Fitting a nanobody to an oyster fibrinogen C-terminal domain

How does a binder grip a surface where acidic and basic side chains lie among aromatic rings? Charges give up water on binding and need partners in return, while rings offer flat faces to cover. This is the problem posed by our site on a fibrinogen C-terminal domain-containing protein from Crassostrea gigas. All structures here are computer models, and the binding outcomes are predictions drawn from them rather than measurements.

Target: MVFTGNDMLHRLTSLKPQELRVDMERFNGEKAYAVYSRFSVGDEASKYKLEVQGNSGNAGDSLDYNNNMKFSTRDQDNDRWDSSNCAVKYRSAGWFNDCYHANPNGEYADSEKTGGKYIYWYHWKNSVISLKSIQLMIRPRA

Starting nanobody (VHH): QVQLVESGGGLVQAEGSLRLSCLVSGDVLHLFPIGWYRQAPGKQREFVARIDIFGDTDYADSVRGRFTISKDNSKKTLYLQMGSLQPEDTAVYYCRLNGYRDYWGQGTQVTVSS

A model of the two together, with the target as the first chain:
Amino acid sequence: MVFTGNDMLHRLTSLKPQELRVDMERFNGEKAYAVYSRFSVGDEASKYKLEVQGNSGNAGDSLDYNNNMKFSTRDQDNDRWDSSNCAVKYRSAGWFNDCYHANPNGEYADSEKTGGKYIYWYHWKNSVISLKSIQLMIRPRA
Amino acid sequence: QVQLVESGGGLVQAEGSLRLSCLVSGDVLHLFPIGWYRQAPGKQREFVARIDIFGDTDYADSVRGRFTISKDNSKKTLYLQMGSLQPEDTAVYYCRLNGYRDYWGQGTQVTVSS
């Protein structure tokens, strides 16, 4: 089944250029952000391919590894892990490579934890320690 | 640019052991999964084993229990310890790093005689 949110993201990002902003916070109170001046999601025929460009901010670029990837679900394996399925291993859906450097849809942890299943953003401090919060926001560019 | 160089292949008798190595140029083993594939003459390249940045390993069913993958990030080296080798394990073994794009080594020949 194709996710309903991806049809909406495709429509929004095809009508006007969209900027993506990601705000994040560690359990020790530190905050960081990443911005992508171009964010777009392809149509169903492209398997909702992700396009992100123009990274800025102080969290580093943890989406570049997943740029140009197709959307994967437990039922539709489009990742680059050819012997298994990232969506199955991490019980989620996303634009997976093998698998990712950021896991914004990961399992929420109530304290600092380490693991691929948790919410993290690697290039912020070269760390896979789970985040207290992460928020992804899109807006039209002028 | 990432380069991968395999070594340790050779001729070995059935039930024997070999250890393959893959030297990786660059400090990238903490960022990407890396693994081994093999290709026998006239067959498609097939998955053998993989280790990710967390140290989690995955094996093809045909080698589970006989092969062990490991890595040493400080030496930039991936290993495959192959035990209980059978003639069916005869193949060219390739190291693969799934980085921002696929990187492959040139391969090392393993030949298992009966």
């Amino acid at each position: 089944m194709v996710f309903t949110g991806n049809d909406m993201l495709h429509r929004l990002t095809s009508l006007k250029p969209q900027e993506l902003r990601v705000d994040m916070e560690r359990f020790n109170g530190e905050k960081a952000y990443a911005v992508y001046s171009r964010f777009s999601v392809g149509d169903e025929a492209s398997k909702y391919k992700l396009e992100v460009q123009g990274n800025s901010g102080n969290a580093g670029d943890s989406l570049d590894y997943n740029n140009n990837m197709k959307f994967s679900t437990r039922d539709q394996d489009n990742d680059r892990w050819d012997s298994s399925n990232c969506a199955v291993k991490y019980r989620s859906a996303g634009w997976f490579n093998d698998c990712y450097h950021a896991n914004p849809n990961g399992e929420y942890a109530d304290s600092e934890k380490t693991g691929g299943k948790y919410i993290y953003w690697y290039h912020w401090k070269n760390s896979v320690i789970s985040l207290k919060s992460i928020q992804l926001m899109i807006r039209p560019r002028a | 640019q990432v380069q991968l160089v395999e070594s340790g292949g050779g001729l070995v008798q059935a039930e024997g052991s070999l250890r393959l190595s893959c030297l990786v140029s660059g400090d990238v083993l903490h960022l990407f999964p890396i693994g081994w594939y093999r290709q026998a003459p006239g067959k498609q390249r097939e998955f053998v084993a993989r280790i990710d940045i967390f140290g989690d390993t995955d094996y093809a069913d045909s080698v589970r229990g006989r092969f062990t993958i490991s890595k040493d990030n400080s030496k930039k080296t991936l290993y495959l310890q192959m035990g209980s080798l059978q003639p069916e394990d005869t193949a060219v073994y390739y190291c693969r790093l799934n980085g921002y794009r696929d990187y492959w080594g040139q391969g090392t020949q393993v030949t298992v005689s009966s």

Residues are numbered sequentially along each chain, without an antibody numbering scheme. At the start, the binder's CDR1 loop lies against target Y65, D98, H101 and Y122. CDR2 reaches target W81, K89, D98 and Y120, while CDR3 meets target D64, Y65, R80 and D82. Each round changes the current lead, initially this starting design.

Round 1 combines I53M and F54H in CDR2 with N98R in CDR3. Modelled in complex with the target, the variant is seemingly a stronger binder, and it becomes the current lead. Binder M53 reaches target H101 and Y122, where isoleucine had no steady contact. Binder H54 covers target G116, Y120 and V128, as phenylalanine did, and adds a hydrogen bond to Y120. Binder R98 gives up asparagine's hydrogen bond to target D98 but forms a salt bridge with target D82, despite lying near the positive R80. Any of these changes could contribute.

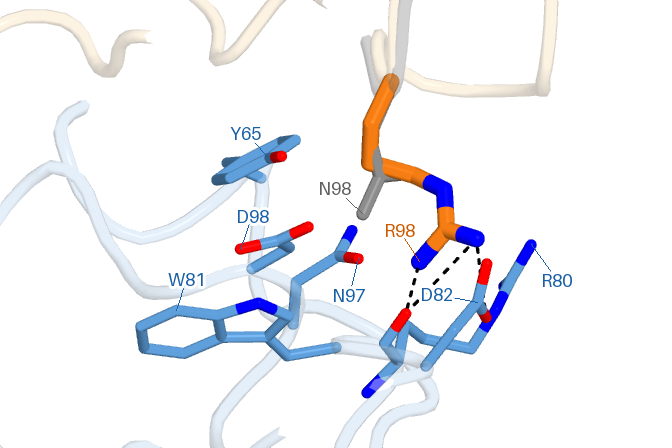
N98R near target Y65, R80, D82 and D98, with the old side chain gray, the new one orange and target residues blue. These views use one predicted model apiece and draw its polar contacts as dashes; the discussion ignores those that don't recur across predictions.

Round 2 makes R98M. By the model's reckoning, the variant binds about as well as the current lead, which stays. Methionine keeps the backbone hydrogen bond to target Y65, but loses the salt bridge to target D82 along with the like-charge encounter with target R80. Binder G99 and D102 now engage R80, so losses and gains may cancel.

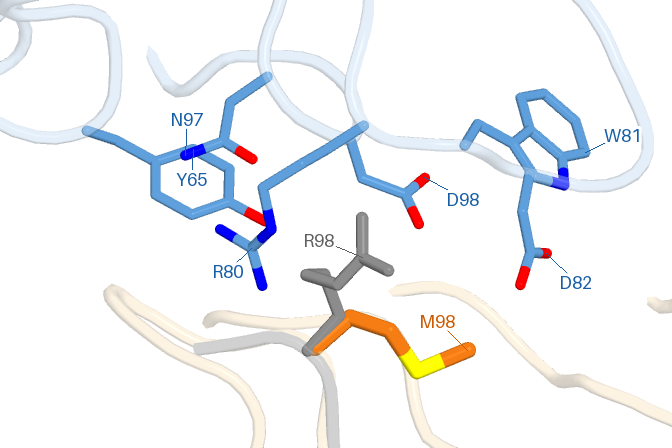
R98M near target Y65, R80, D82 and D98.

Round 3 brings F32L and P33N to CDR1 and H54W to CDR2. The variant is expected to lose a great deal of affinity. Binder F32 had rested against target Y65 and H101, P33 against target D98, and H54 against target Y120. No reliable bound arrangement emerges, so loop flexibility from losing proline and crowding by tryptophan remain guesses.

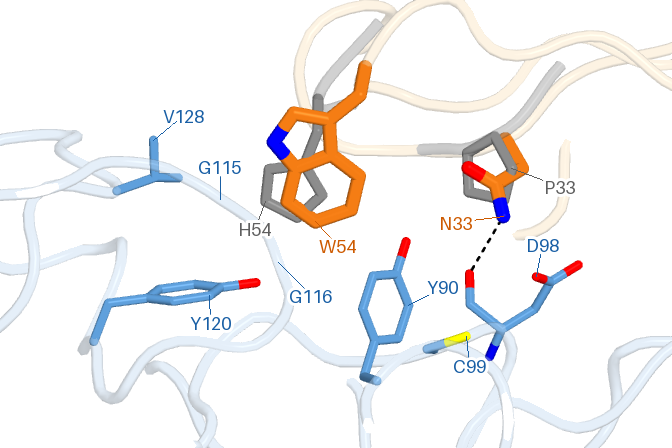
H54W and P33N with target D98, G116, Y120 and V128.

Round 4 tries D52E and D58L in CDR2 with G99E in CDR3. Carrying these, the binder is predicted to be severely impaired, and the model cannot place it with confidence. The original residues only graze the target, D52 and D58 near its K89 and G99 near its Y65 and N97. Such light contacts do not explain the loss.

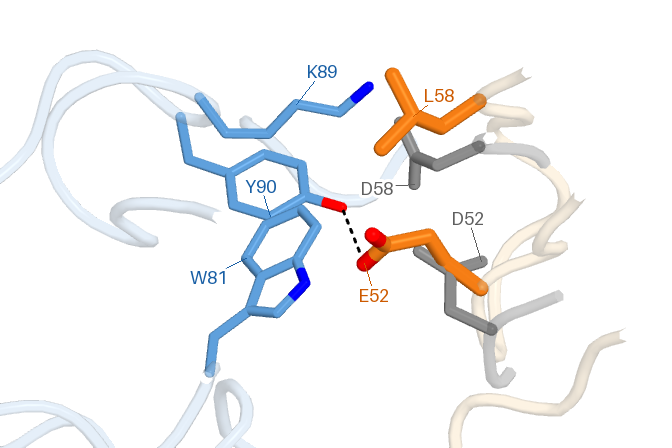
D52E and D58L beside target W81, K89 and Y90.

Round 5 tests H54Q alone. Applied to the current lead, it is predicted to be detrimental to binding. Glutamine can form hydrogen bonds but has no ring to lay against target G116, Y120 and V128. Histidine's flat shape may therefore matter, though the variant's placement is too uncertain to confirm this.

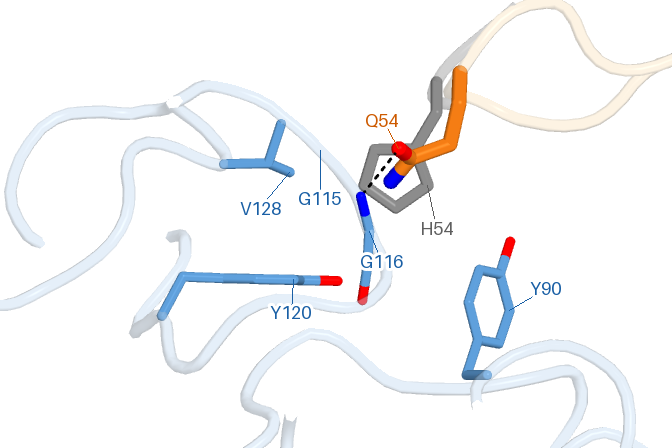
H54Q beside target G116, Y120 and V128.

Round 6 alters CDR3 with R98Q, G99V and Y100K. In the modelled complex, the variant appears to be a weaker binder. Binder Q98 still touches target R80 but loses the links to target Y65 and D82, while V99 stays peripheral. Binder K100 gains a salt bridge to target D64 and gives up tyrosine's contact with Y65. Framework Y37 also loses its hydrogen bond to target D82. The new charge pair apparently cannot repay these losses.

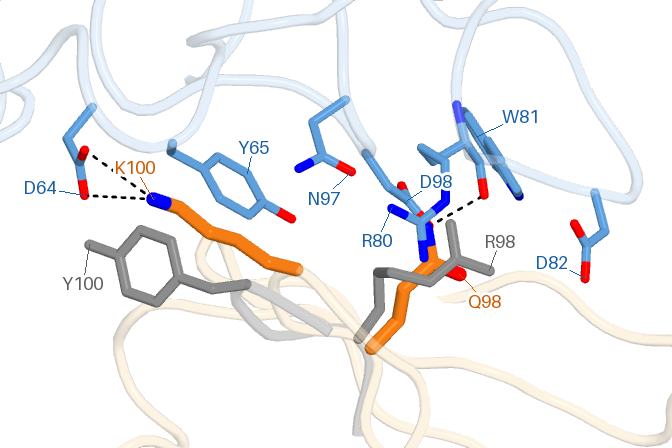
R98Q and Y100K among target D64, Y65, R80 and D82.

Round 7 combines P33N, R50F and R96H, one in each loop. The model rates the variant a far weaker binder than the current lead, with no dependable placement. Binder R50 had lain against target W81 and paired with target D98, and binder R96 had paired with target D82. Removing positive partners from these acids is a plausible cause, but the proline goes too.

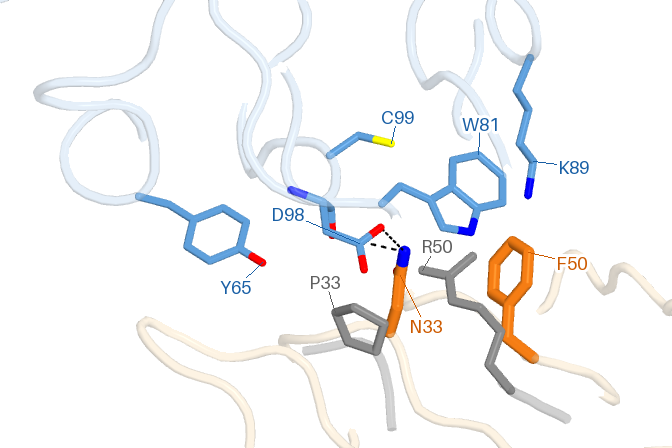
P33N and R50F near target W81, K89 and D98.

Round 8 makes H30W, P33D and Y100I. Affinity is predicted to fall steeply, and the bound geometry is unresolved. Binder H30 had only brushed target Y122, while Y100 had covered target D64 and Y65. Aspartate at binder position 33 would sit near target D98, so repulsion is one possible factor.

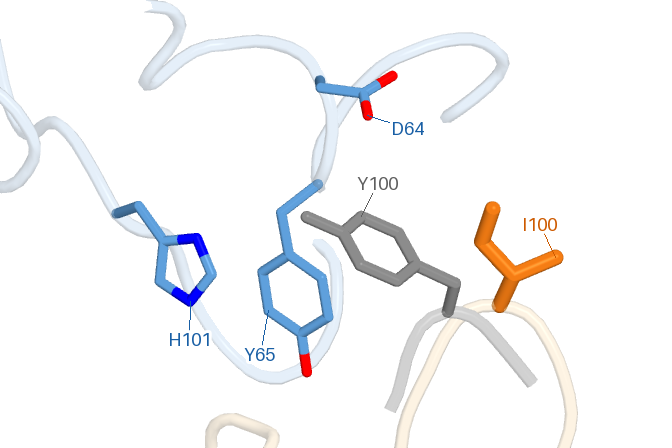
Y100I laid onto the earlier design's pose, beside target D64, Y65 and H101.

Round 9 tests F32W. With it, the binder is essentially unchanged in predicted binding, and the current lead stays. Tryptophan keeps contact with target Y65 but not H101. Binder H30 settles against target Y122 and Y100 hydrogen-bonds to target D64, perhaps compensating.

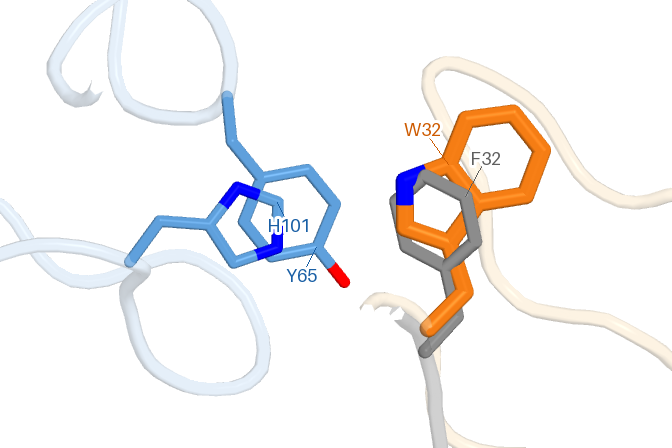
F32W beside target Y65 and H101.

Round 10 combines H30L, R50W and D58W. These changes are predicted to be highly detrimental, and they yield no trustworthy complex. Binder H30 and D58 had been marginal contacts. Tryptophan at position 50 cannot replace arginine's salt bridge to target D98, and the added bulk may crowd target W81.

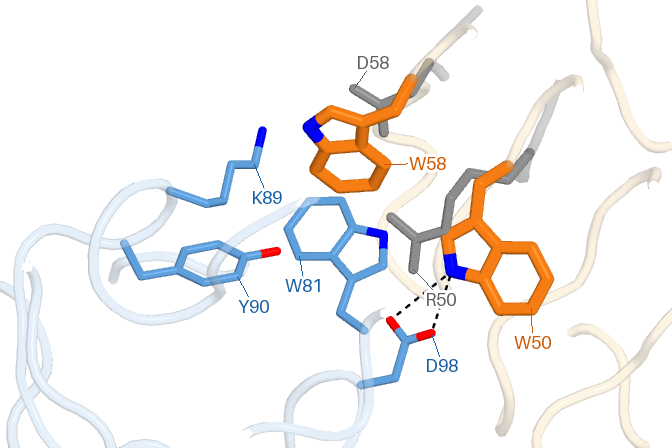
R50W and D58W near target W81, K89 and D98.

Round 11 changes CDR2 with R50G, H54G and D58N. As modelled, the variant is seemingly a much weaker binder, and its position is uncertain. The glycines remove the side chains that met target W81, D98 and Y120, and they may also loosen the loop.

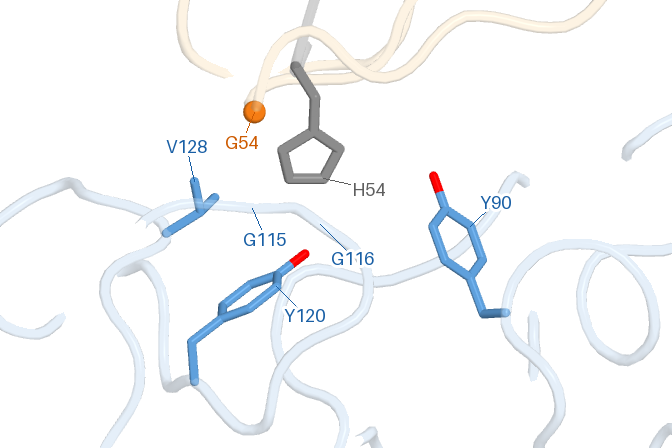
H54G beside target G116, Y120 and V128.

Round 12 tries F32P, R50Q and Y100K. By the model's estimate, the variant falls far below the current lead. The binder loses both rings that lay against target Y65, as well as the charge facing target D98. Without a credible bound structure, we cannot separate these effects.

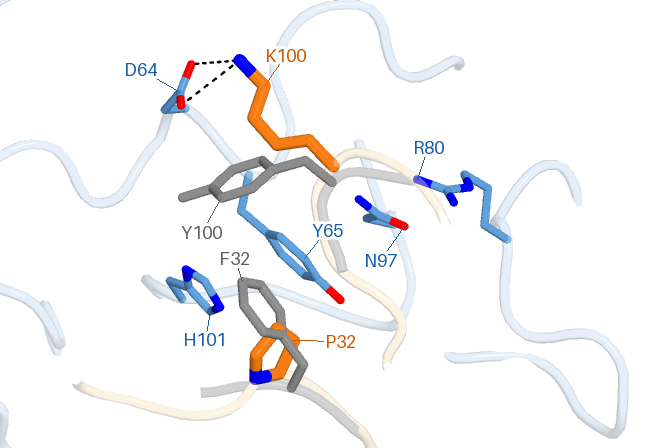
Y100K and F32P near target D64, Y65 and H101.

Round 13 makes L31H, R98Q and G99F. The variant is expected to lose much of its affinity, and it finds no clear seat. Binder L31 had touched target H101 and Y122. Glutamine removes the charge that paired with target D82, and phenylalanine may be too bulky where glycine skimmed target Y65 and N97.

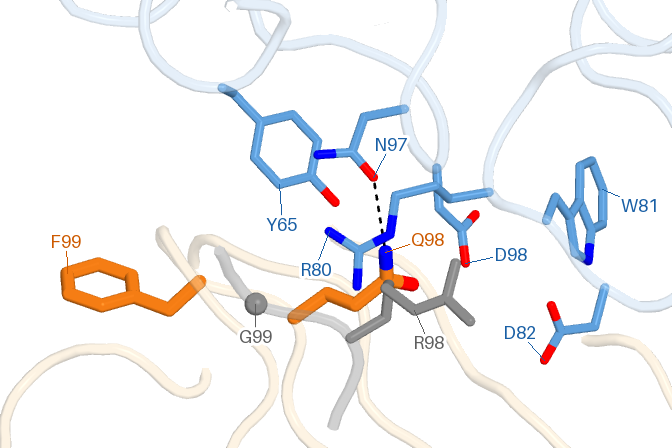
R98Q and G99F near target Y65, R80, D82 and N97.

Round 14 combines H54F, R98Y and G99Y. So changed, the binder is greatly impaired in predicted binding, with no settled orientation. It forfeits the groups that bonded to target Y120 and D82. Since phenylalanine fitted position 54 in the starting design, suspicion leans toward the new CDR3 rings.

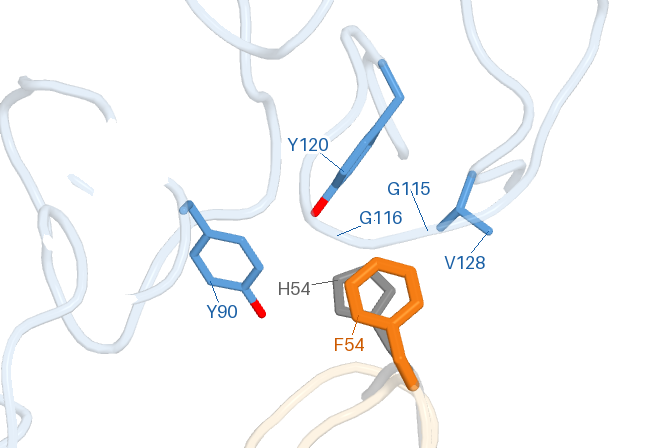
H54F beside target G116, Y120 and V128.

Round 15 tests L31S in CDR1. The change is predicted to benefit binding, and the variant becomes the current lead. Serine keeps the backbone hydrogen bond to target H101 and replaces leucine's nonpolar contact with target Y122 by a hydrogen bond. Binder H30 also bonds to Y122, and binder D102 pairs with target R80. A polar residue seems to suit this spot beside the tyrosine.

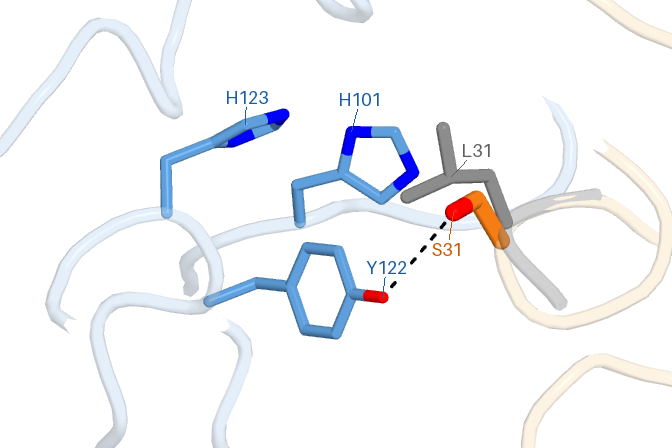
L31S beside target H101 and Y122.

Round 16 combines F32M, Y100T and D102V. Modelled with the target, the variant appears to bind more strongly, and it becomes the current lead. Binder M32 keeps contact with target Y65, T100 only skims the surface, and V102 abandons the salt bridge to target R80. Binder S31 loses its hydrogen bond to target Y122, but S31 and H30 nestle against target H101 and Y122 respectively, and binder G99 gains a backbone hydrogen bond to target N97. The loops may seat better, though no single change can be credited.

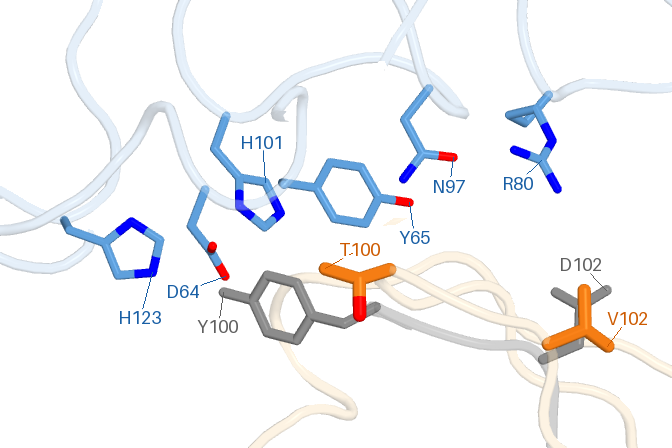
Y100T and D102V with target D64, Y65, R80 and N97.

Round 17 makes S31H. The model judges the variant about as good a binder as the current lead, which stays. Histidine preserves the backbone hydrogen bond to target H101 and the contacts with H101 and Y122, while binder M32 also reaches H101. Small size is apparently not required, and L31H was probably not the main problem in round 13.

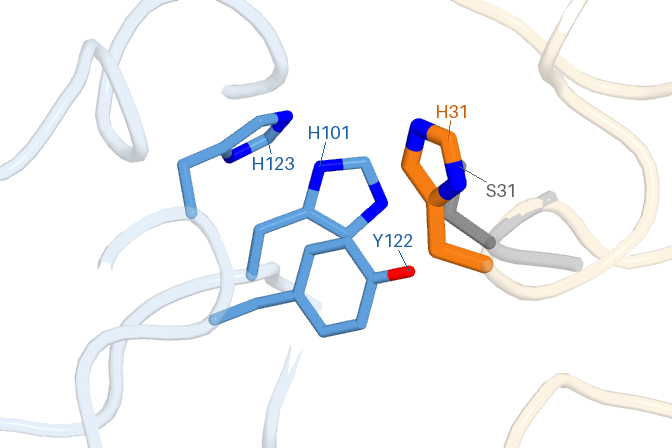
S31H beside target H101 and Y122.

Round 18 tests D52Q. The variant is predicted to lose affinity sharply. Binder D52 forms a salt bridge with target K89 in the current lead, whereas glutamine turns to hydrogen-bond with target D98. Binder D56 loses its own bridge to K89, and new contacts with target Y90 and Y120 apparently do not compensate. The short acid probably holds CDR2 in register.

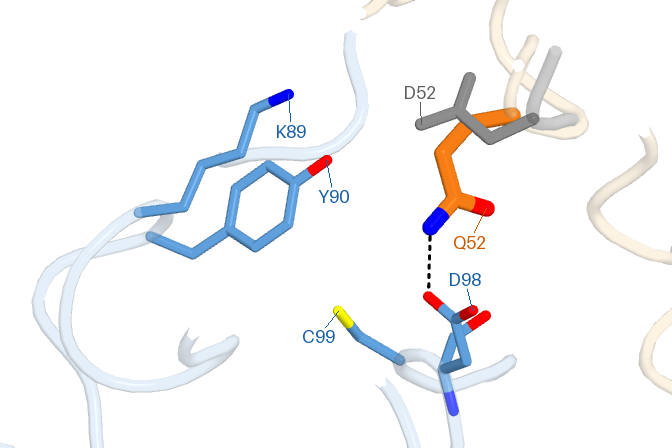
D52Q near target K89, Y90 and D98.

The best design overall comes from round 16. It carries L31S, F32M, I53M, F54H, N98R, Y100T and D102V, and is predicted to bind far better than the start, with moderate confidence in its modelled interface.

Final sequence: QVQLVESGGGLVQAEGSLRLSCLVSGDVLHSMPIGWYRQAPGKQREFVARIDMHGDTDYADSVRGRFTISKDNSKKTLYLQMGSLQPEDTAVYYCRLRGTRVYWGQGTQVTVSS

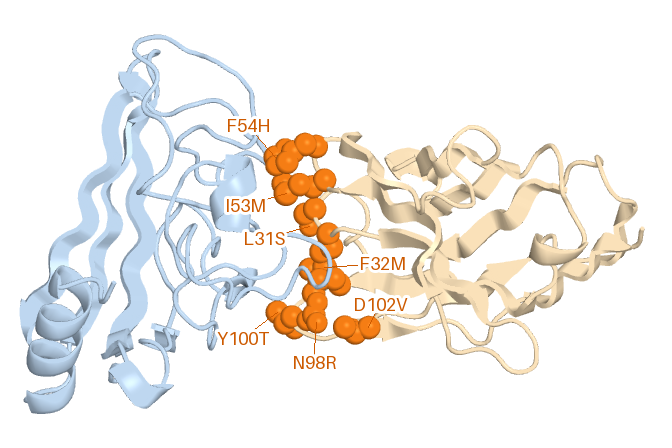
The whole final complex, with the target pale blue, the binder pale orange and side chains that differ from the start as orange spheres.

What does this target want? The predictions favor matched charges, with aspartates at binder positions 52 and 56 facing target K89, and arginines at 50 and 96 facing target D98 and D82. Only position 52 among these is tested alone. Around the target's rings, they favor histidine at binder 54 against Y120, serine or histidine at 31 beside H101 and Y122, and a hydrophobic side chain at 32 against Y65. Methionine at 53 adds contact with target H101 and Y122, though its contribution is not isolated. Binder position 98 accepts arginine or methionine, both keeping the backbone bond to target Y65, while Y100 and D102 appear dispensable.

The predictions argue against glutamine at binder 52 or 54. Replacing binder P33, R50, D58 or G99 also looks risky, although that evidence comes entirely from combined changes.